The target was damage-inducible protein DinB.

Target sequence: MTTTSDSGAEALREHLAMLARYNLWATRRLLDAVDAVPEADYRRDLGLYFRSIHGTLNHLLVAEHRLWSARFNDGTTPPMRLDEELESDRARLRQRLLDGAEAWLPLIAGWPAARFGGRLDYLRLAGGTVSLPFAATLAHVFNHATHHRGQISAALTTLGRPAPELDLVYLLQAEAVR

Starting minibinder sequence: MSEEFADEVAERFEDEGYKVSALNVQDNGDSVTAFYVARDENGKRYYYRYNSDDEEPELLLAQ

The two are predicted to dock like this:
């Protein structure tokens, strides 16, 4: 079994930083599209797992920016429901999601390289310790956000609205021109 | 404590002409760690980590 070297750990950091940039970029593009949705449709139960666009966005705030943030930064799991309405105000929810997505950038830049080749340990709410590969678990956080952005994108189409273009390759193309 | 520290850091950066936002604030009990983005007049972004026990922030990333 090969252990991750410092150069390998830095490659993992770089890849995860790219995923974090995508997560922010895609979140902004999705939220810009959601901005056009009338209030009633934004809160309507559309049959999504978390019922509405608003409910799904609140789930992202809970999962990504409270639960996973605490696990990565504190090793703990705050007591929260996955469907909790953490933020009821539409404009504040939008801003909190953007701030949280952007926060991953300096967090990833600031962690010791050794973390990326190591493990994430955290306490379950119900007790007991979970130990998972650090880099793969961080990738899960971004993959999870992509999953739910897909649900909202489909909801926009169901409402007869244009869905945003969210393919990762578009970010890569934009960064290549810069 | 944590809110007060974040406000003081923001004021310091704004006095130097940057537009600053707190992105993540971690309450460590006896200390606070705050992560900021500062934007210059050209829109370039500077990301800092600042612990209340430290004298100065640490630049982590510039984009």
């Amino acid at each position: 079994m090969t252990t991750t070297s410092d150069s390998g750990a830095e490659a993992l950091r770089e890849h995860l930083a790219m995923l974090a940039r995508y997560n922010l970029w895609a979140t902004r593009r999705l939220l810009d599209a959601v901005d056009a949705v009338p209030e009633a449709d934004y809160r309507r139960d559309l049959g999504l797992y978390f019922r509405s666009i608003h409910g799904t966005l609140n789930h992202l705030l809970v999962a990504e920016h409270r639960l996973w943030s605490a696990r990565f930064n504190d090793g703990t799991t705050p007591p929260m429901r996955l469907d909790e309405e953490l933020e009821s105000d539409r404009a504040r929810l939008r801003q909190r999601l953007l701030d949280g997505a952007e926060a991953w950038l300096p967090l990833i830049a600031g962690w010791p390289a050794a973390r990326f080749g190591g493990r994430l340990d955290y306490l379950r709410l119900a007790g007991g310790t979970v130990s998972l590969p650090f880099a793969a678990t961080l990738a899960h956080v971004f993959n999870h956000a992509t999953h739910h952005r897909g649900q909202i994108s489909a909801a926009l189409t169901t409402l007869g609205r244009p869905a945003p273009e969210l393919d990762l390759v578009y970010l890569l193309q934009a960064e290549a021109v810069r | 404590m944590s809110e007060e520290f974040a406000d003081e850091v923001a004021e310091r950066f704004e006095d130097e002409g940057y537009k600053v936002s707190a992105l993540n604030v971690q309450d460590n009990g006896d200390s606070v760690t705050a992560f900021y983005v500062a934007r210059d007049e050209n829109g370039k972004r500077y990301y800092y980590r600042y612990n209340s026990d430290d004298e100065e922030p640490e630049l982590l990333l510039a984009q």

All structures and effects on binding were computed, and none was measured experimentally.

## Candidate 1

In S21K+D53K+Q63R, only Gln63 of the replaced binder residues had reached the target, grazing its Arg21 and Leu105. The candidate ranked far lower than the starting design, which remained the parent sequence. Lys21 formed a salt bridge with target Asp99, but the binder shifted and its Phe35 left target Pro106, a loss that may have outweighed the new pairing.

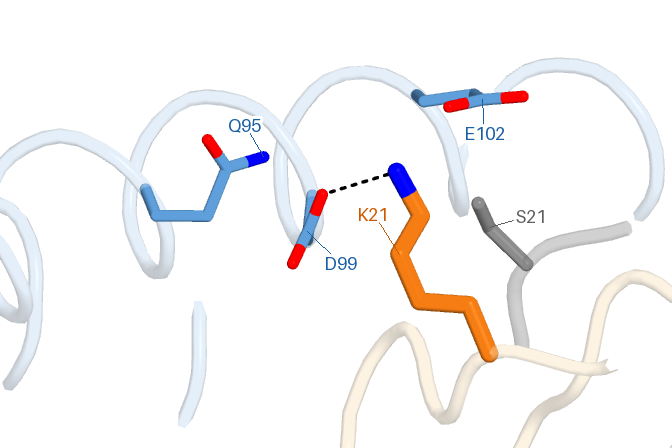
S21K is shown with the old side chain gray, the new one orange, and target Gln95, Asp99 and Glu102 blue. The close-ups each come from a single predicted structure, whose polar contacts are dashed; the discussion ignores those that don't recur across predictions.

## Candidate 2

V37K+Y47I replaced a valine that grazed target Glu102 and a tyrosine that hydrogen-bonded to it and lay against target Pro106. The pair was predicted to weaken binding greatly, and no reliable complex emerged. Isoleucine's side chain cannot supply that bond, although Lys37 may also have contributed.

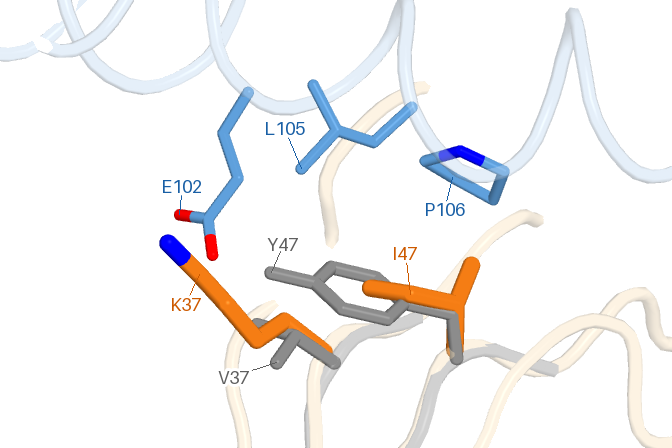
Y47I+V37K is overlaid on the parent pose beside target Glu102, Leu105 and Pro106.

## Candidate 3

S21K+F35Y+Q63R repeated two earlier mutations and added a hydroxyl to Phe35, which rested on target Pro106 and Leu107. It ranked higher and became the parent sequence. Tyr35 kept those contacts, Lys21 paired with target Asp99, and Gln26 gained a hydrogen bond to target Asn73. Arg63 formed a salt bridge with target Glu175, despite the target's nearby Arg21 and Arg178. Charge pairing around a preserved hydrophobic contact probably helped.

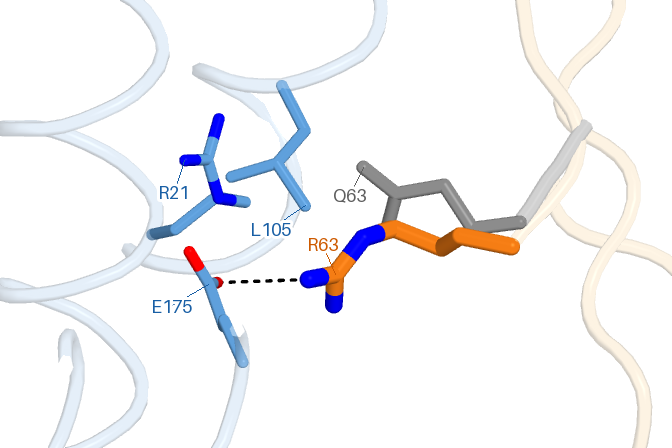
Q63R is shown with target Arg21, Leu105 and Glu175.

## Candidate 4

V37N+R49Q+L60T altered Val37, beside target Glu102; Arg49, hydrogen-bonded to the target's Gly110 backbone; and Leu60, against target Pro106 and Gly110. It was expected to reduce affinity sharply. The binder could not be placed reliably, perhaps because glutamine lacked arginine's reach and threonine offered less nonpolar surface.

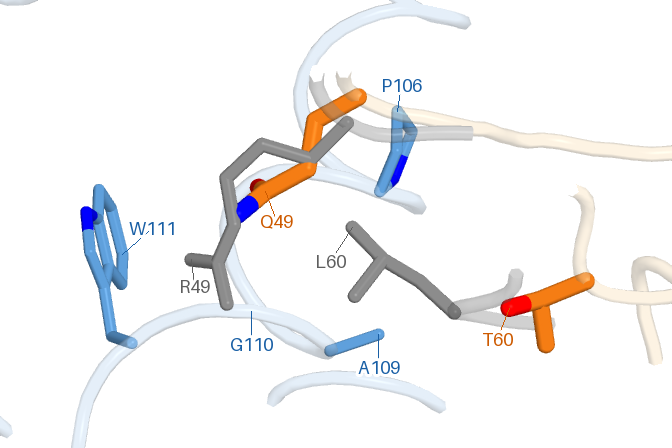
L60T+R49Q is overlaid on the parent pose near target Pro106 and Gly110.

## Candidate 5

Y35F removed the hydroxyl from the ring contacting target Pro106 and Leu107. This alone was predicted to destabilize the complex markedly. The binder shifted, leaving Phe35 against target Asn73 and Leu107. The hydroxyl apparently favored the parent pose, although no hydrogen bond explained how. Candidate 1 differed from this sequence only by D53K, so that mutation was unnecessary for a shift.

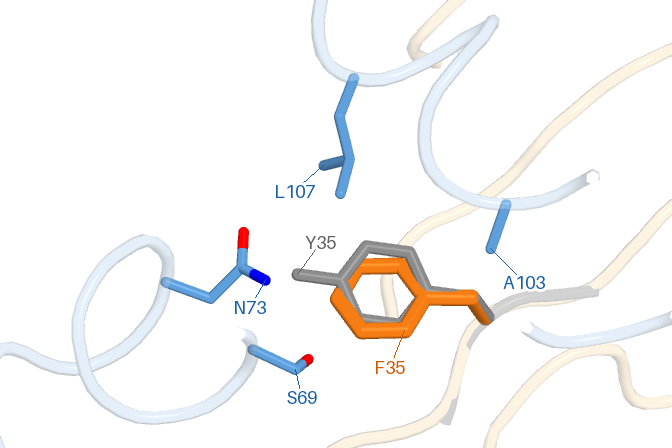
Y35F is shown near target Asn73 and Leu107, with the parent overlaid on the new pose.

## Candidate 6

L23P+L60N replaced Leu23, which touched target Asp99, Glu102 and Ala103, and Leu60, which covered target Pro106 and Gly110. The candidate ranked far lower and yielded no dependable pose. Proline may have distorted the first strand, while asparagine probably suited the nonpolar patch poorly.

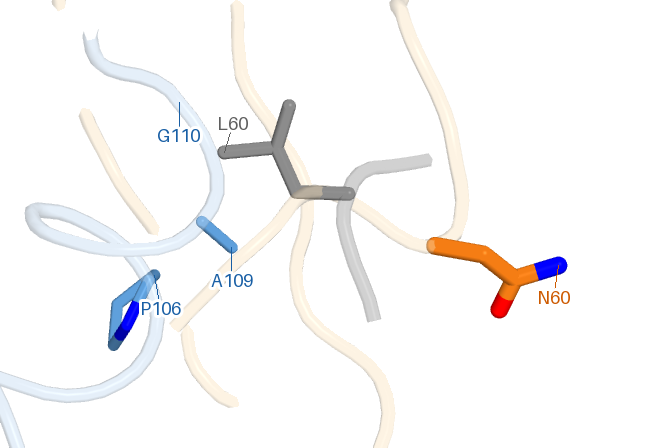
L60N is overlaid on the parent pose beside target Pro106, Ala109 and Gly110.

## Candidate 7

L23Y+Y47N changed two residues lying against target Glu102, with Tyr47 also hydrogen-bonding to it. Binding was predicted to diminish greatly, and the binder's placement was uncertain. Crowding at position 23, loss of the ring at 47, or both could have been responsible.

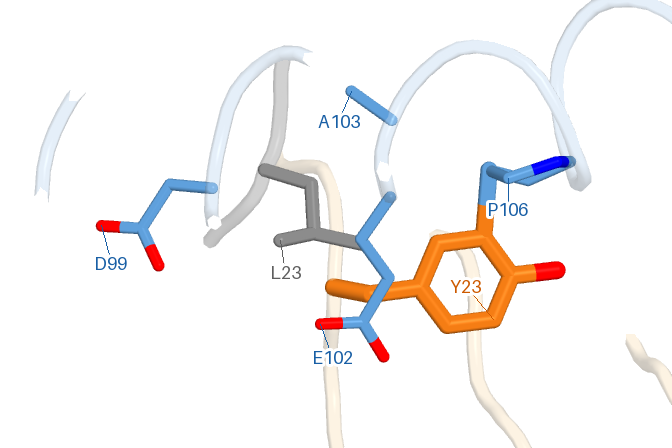
L23Y is shown with target Asp99, Glu102, Ala103 and Pro106.

## Candidate 8

Y36F altered a second-strand residue with no persistent target contact. It was predicted to strengthen binding and was carried forward. Phe36 also stayed off the interface, but Lys21 gained a salt bridge with target Glu102, Leu23 left target Asp99, and Arg45 no longer lay near target Arg28. The benefit may have come indirectly from better charge placement.

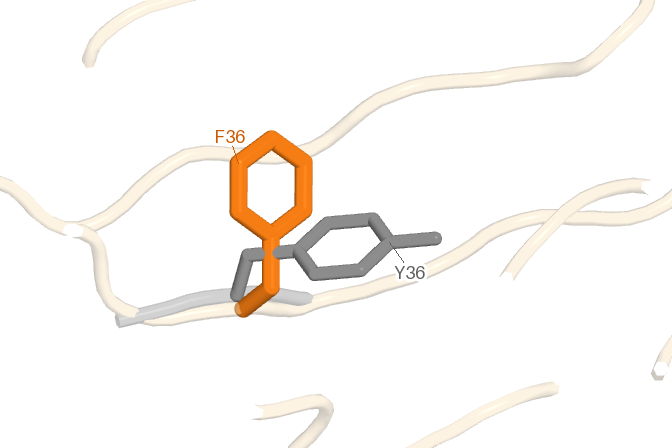
Y36F is shown, with no target residue close enough to draw.

## Candidate 9

N24K+Q26R+R63Q replaced Asn24, which brushed the target; Gln26, hydrogen-bonded to target Asn73; and Arg63, paired with target Glu175. It ranked lower than the parent sequence. Lys24 met target Asn73 and Leu107, and Arg26 formed a salt bridge with target Asp74, but these gains possibly failed to offset the lost Glu175 pairing.

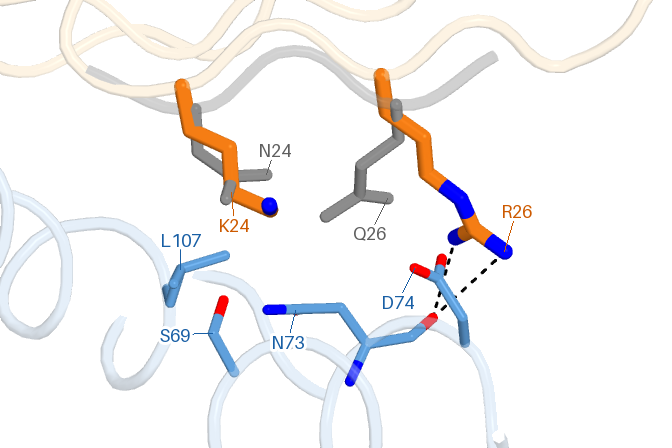
N24K+Q26R is shown with target Ser69, Asn73, Asp74 and Leu107.

## Candidate 10

N24H+R45Y+R49Q changed the lightly engaged Asn24 and two arginines, which contacted target Glu102 and Gly110, respectively. A large reduction in affinity was expected. His24 settled against target Asn73 and Leu107, but Tyr45 only skimmed target Glu102 and Gln49 made no lasting contact. Losing both arginine interactions probably dominated.

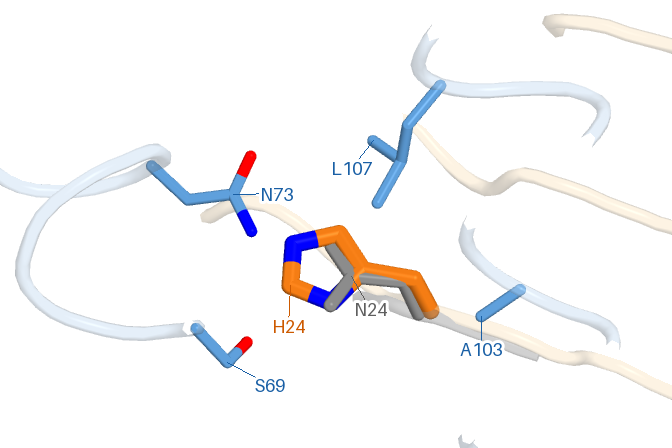
N24H is shown with target Ser69, Asn73, Ala103 and Leu107.

## Candidate 11

R49L+L60I replaced both binder residues contacting target Gly110. The mutations were predicted to weaken binding substantially. Leu49 lost steady contact, and Ile60 retained only target Pro106. The missing backbone hydrogen bond and isoleucine's different branching were both plausible causes.

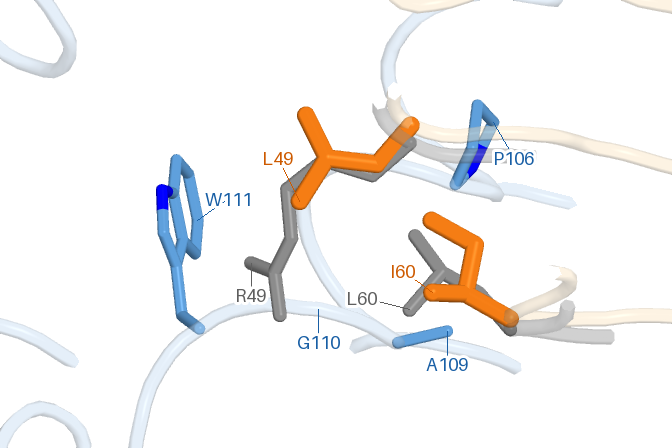
L60I+R49L is shown with target Pro106, Ala109, Gly110 and Trp111.

## Candidate 12

Y35E+R49Y+L61Y altered Tyr35, on target Pro106 and Leu107; Arg49, at target Gly110; and Leu61, on target Leu105. It ranked far lower, without a convincing pose. A carboxylate against nonpolar residues was probably costly, although neither new tyrosine was tested separately.

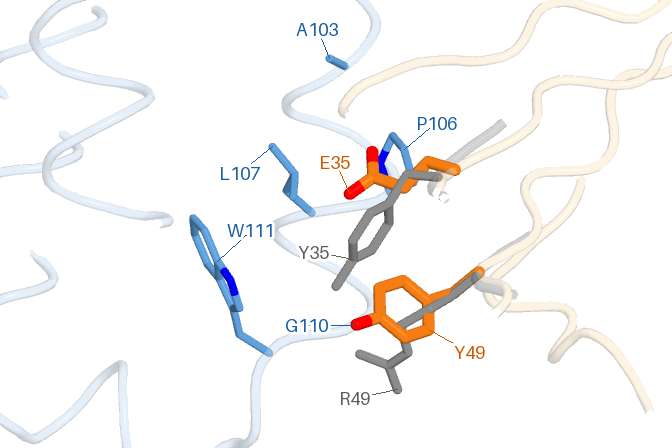
Y35E+R49Y is overlaid on the parent pose near target Pro106, Leu107 and Gly110.

## Candidate 13

Y35F+V37A+R45H changed the ring on target Pro106 and Leu107, the valine near target Glu102, and the arginine paired with that glutamate. The combination was predicted to diminish binding. Phe35 kept its contacts this time, but His45 scarcely reached the glutamate, suggesting that the lost salt bridge contributed.

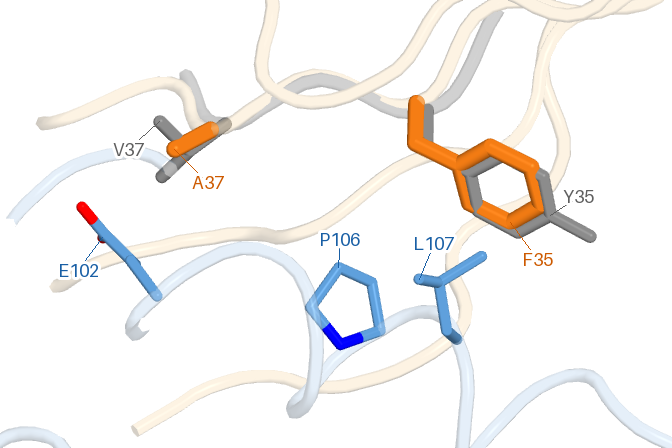
Y35F+V37A is shown with target Glu102, Pro106 and Leu107.

## Candidate 14

Y35F again altered the ring on target Pro106 and Leu107, now with Phe36 present. It was predicted to destabilize the complex severely. The binder shifted, Phe35 traded target Pro106 for Asn73, and Arg45 lost target Glu102. This supported a role for the hydroxyl in maintaining the pose.

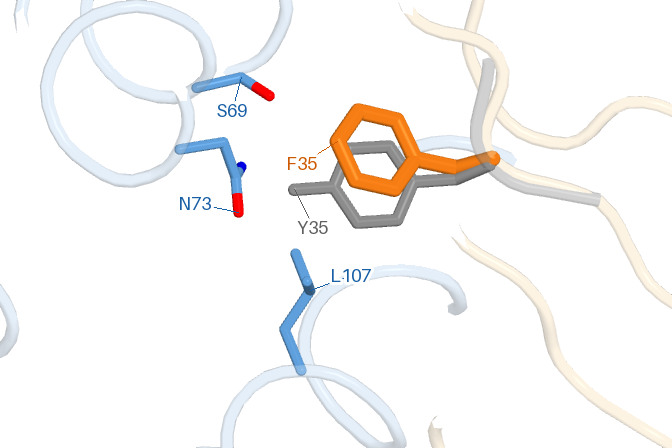
Y35F is shown near target Ser69, Asn73 and Leu107, with the parent overlaid on the new pose.

## Candidate 15

D15K+A34L changed residues in the binder's helix and second strand, neither in steady contact with the target. The pair was expected to enhance affinity and entered the parent sequence. Neither new residue engaged the target, so contacts did not explain the gain; better packing within the binder was one possibility.

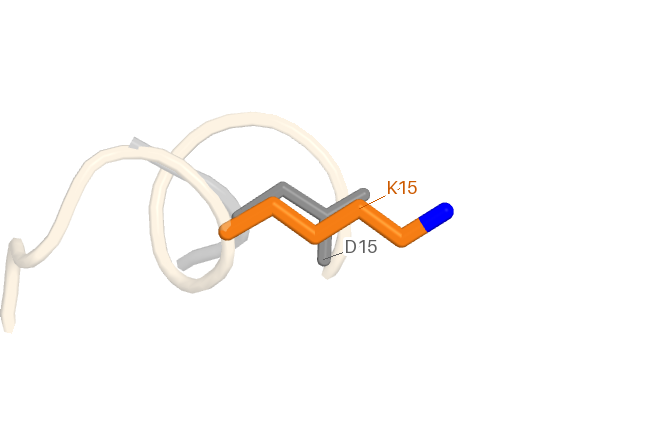
D15K is shown, with no target residue near enough to draw.

## Candidate 16

K21L+L23F+L61M replaced Lys21, paired with target Asp99 and Glu102; Leu23, against target Glu102, Ala103 and Pro106; and Leu61, on target Leu105. The candidate ranked far lower. Leu21 and Met61 made only glancing contacts, and Phe23 made no steady ones. Lost salt bridges and packing probably outweighed the contacts gained elsewhere.

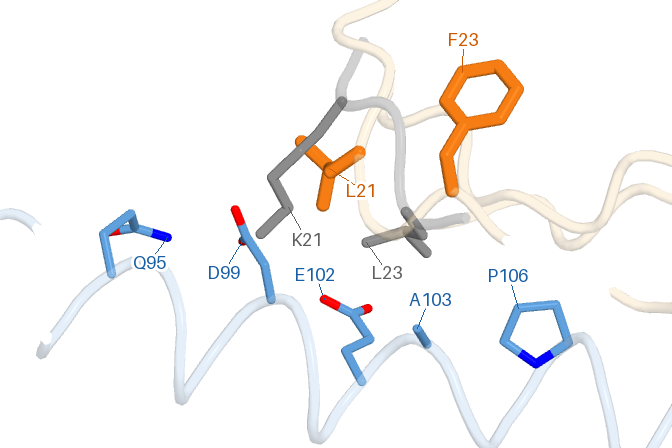
K21L+L23F is shown with target Asp99, Glu102, Ala103 and Pro106.

## Final design

Candidate 15 was the best overall, carrying D15K+S21K+A34L+F35Y+Y36F+Q63R. It ranked far higher than the starting design, and its interface was predicted with confidence.

Final sequence: MSEEFADEVAERFEKEGYKVKALNVQDNGDSVTLYFVARDENGKRYYYRYNSDDEEPELLLAR

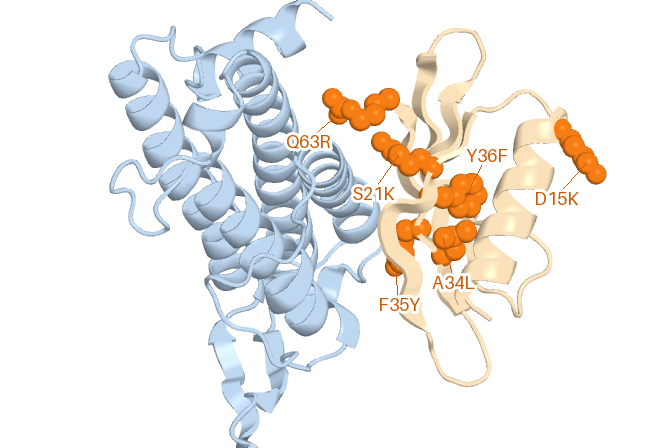
The final complex is shown with the target pale blue, the binder pale orange, and side chains differing from the start as orange spheres.

The predictions favored a binder sheet covering the target helix around Pro106 with leucines at 23, 60 and 61 and tyrosines at 35 and 47. Tyr35 had the clearest support, because most other interface positions changed only in combination. Around this center, they favored positive side chains at 21 and 45 for the target's Asp99 and Glu102 patch, Arg63 for target Glu175, and hydrogen bonds from Gln26, Tyr47 and Arg49 to target Asn73, Glu102 and the Gly110 backbone, respectively. Away from the interface, Phe36 and the combination of Lys15 and Leu34 were preferred.

The predictions disfavored removing the Tyr35 hydroxyl, as well as combinations that gave up salt bridges, replaced Arg49, or exchanged the central leucines and tyrosines for more polar or differently shaped residues. New peripheral contacts did not compensate for those losses.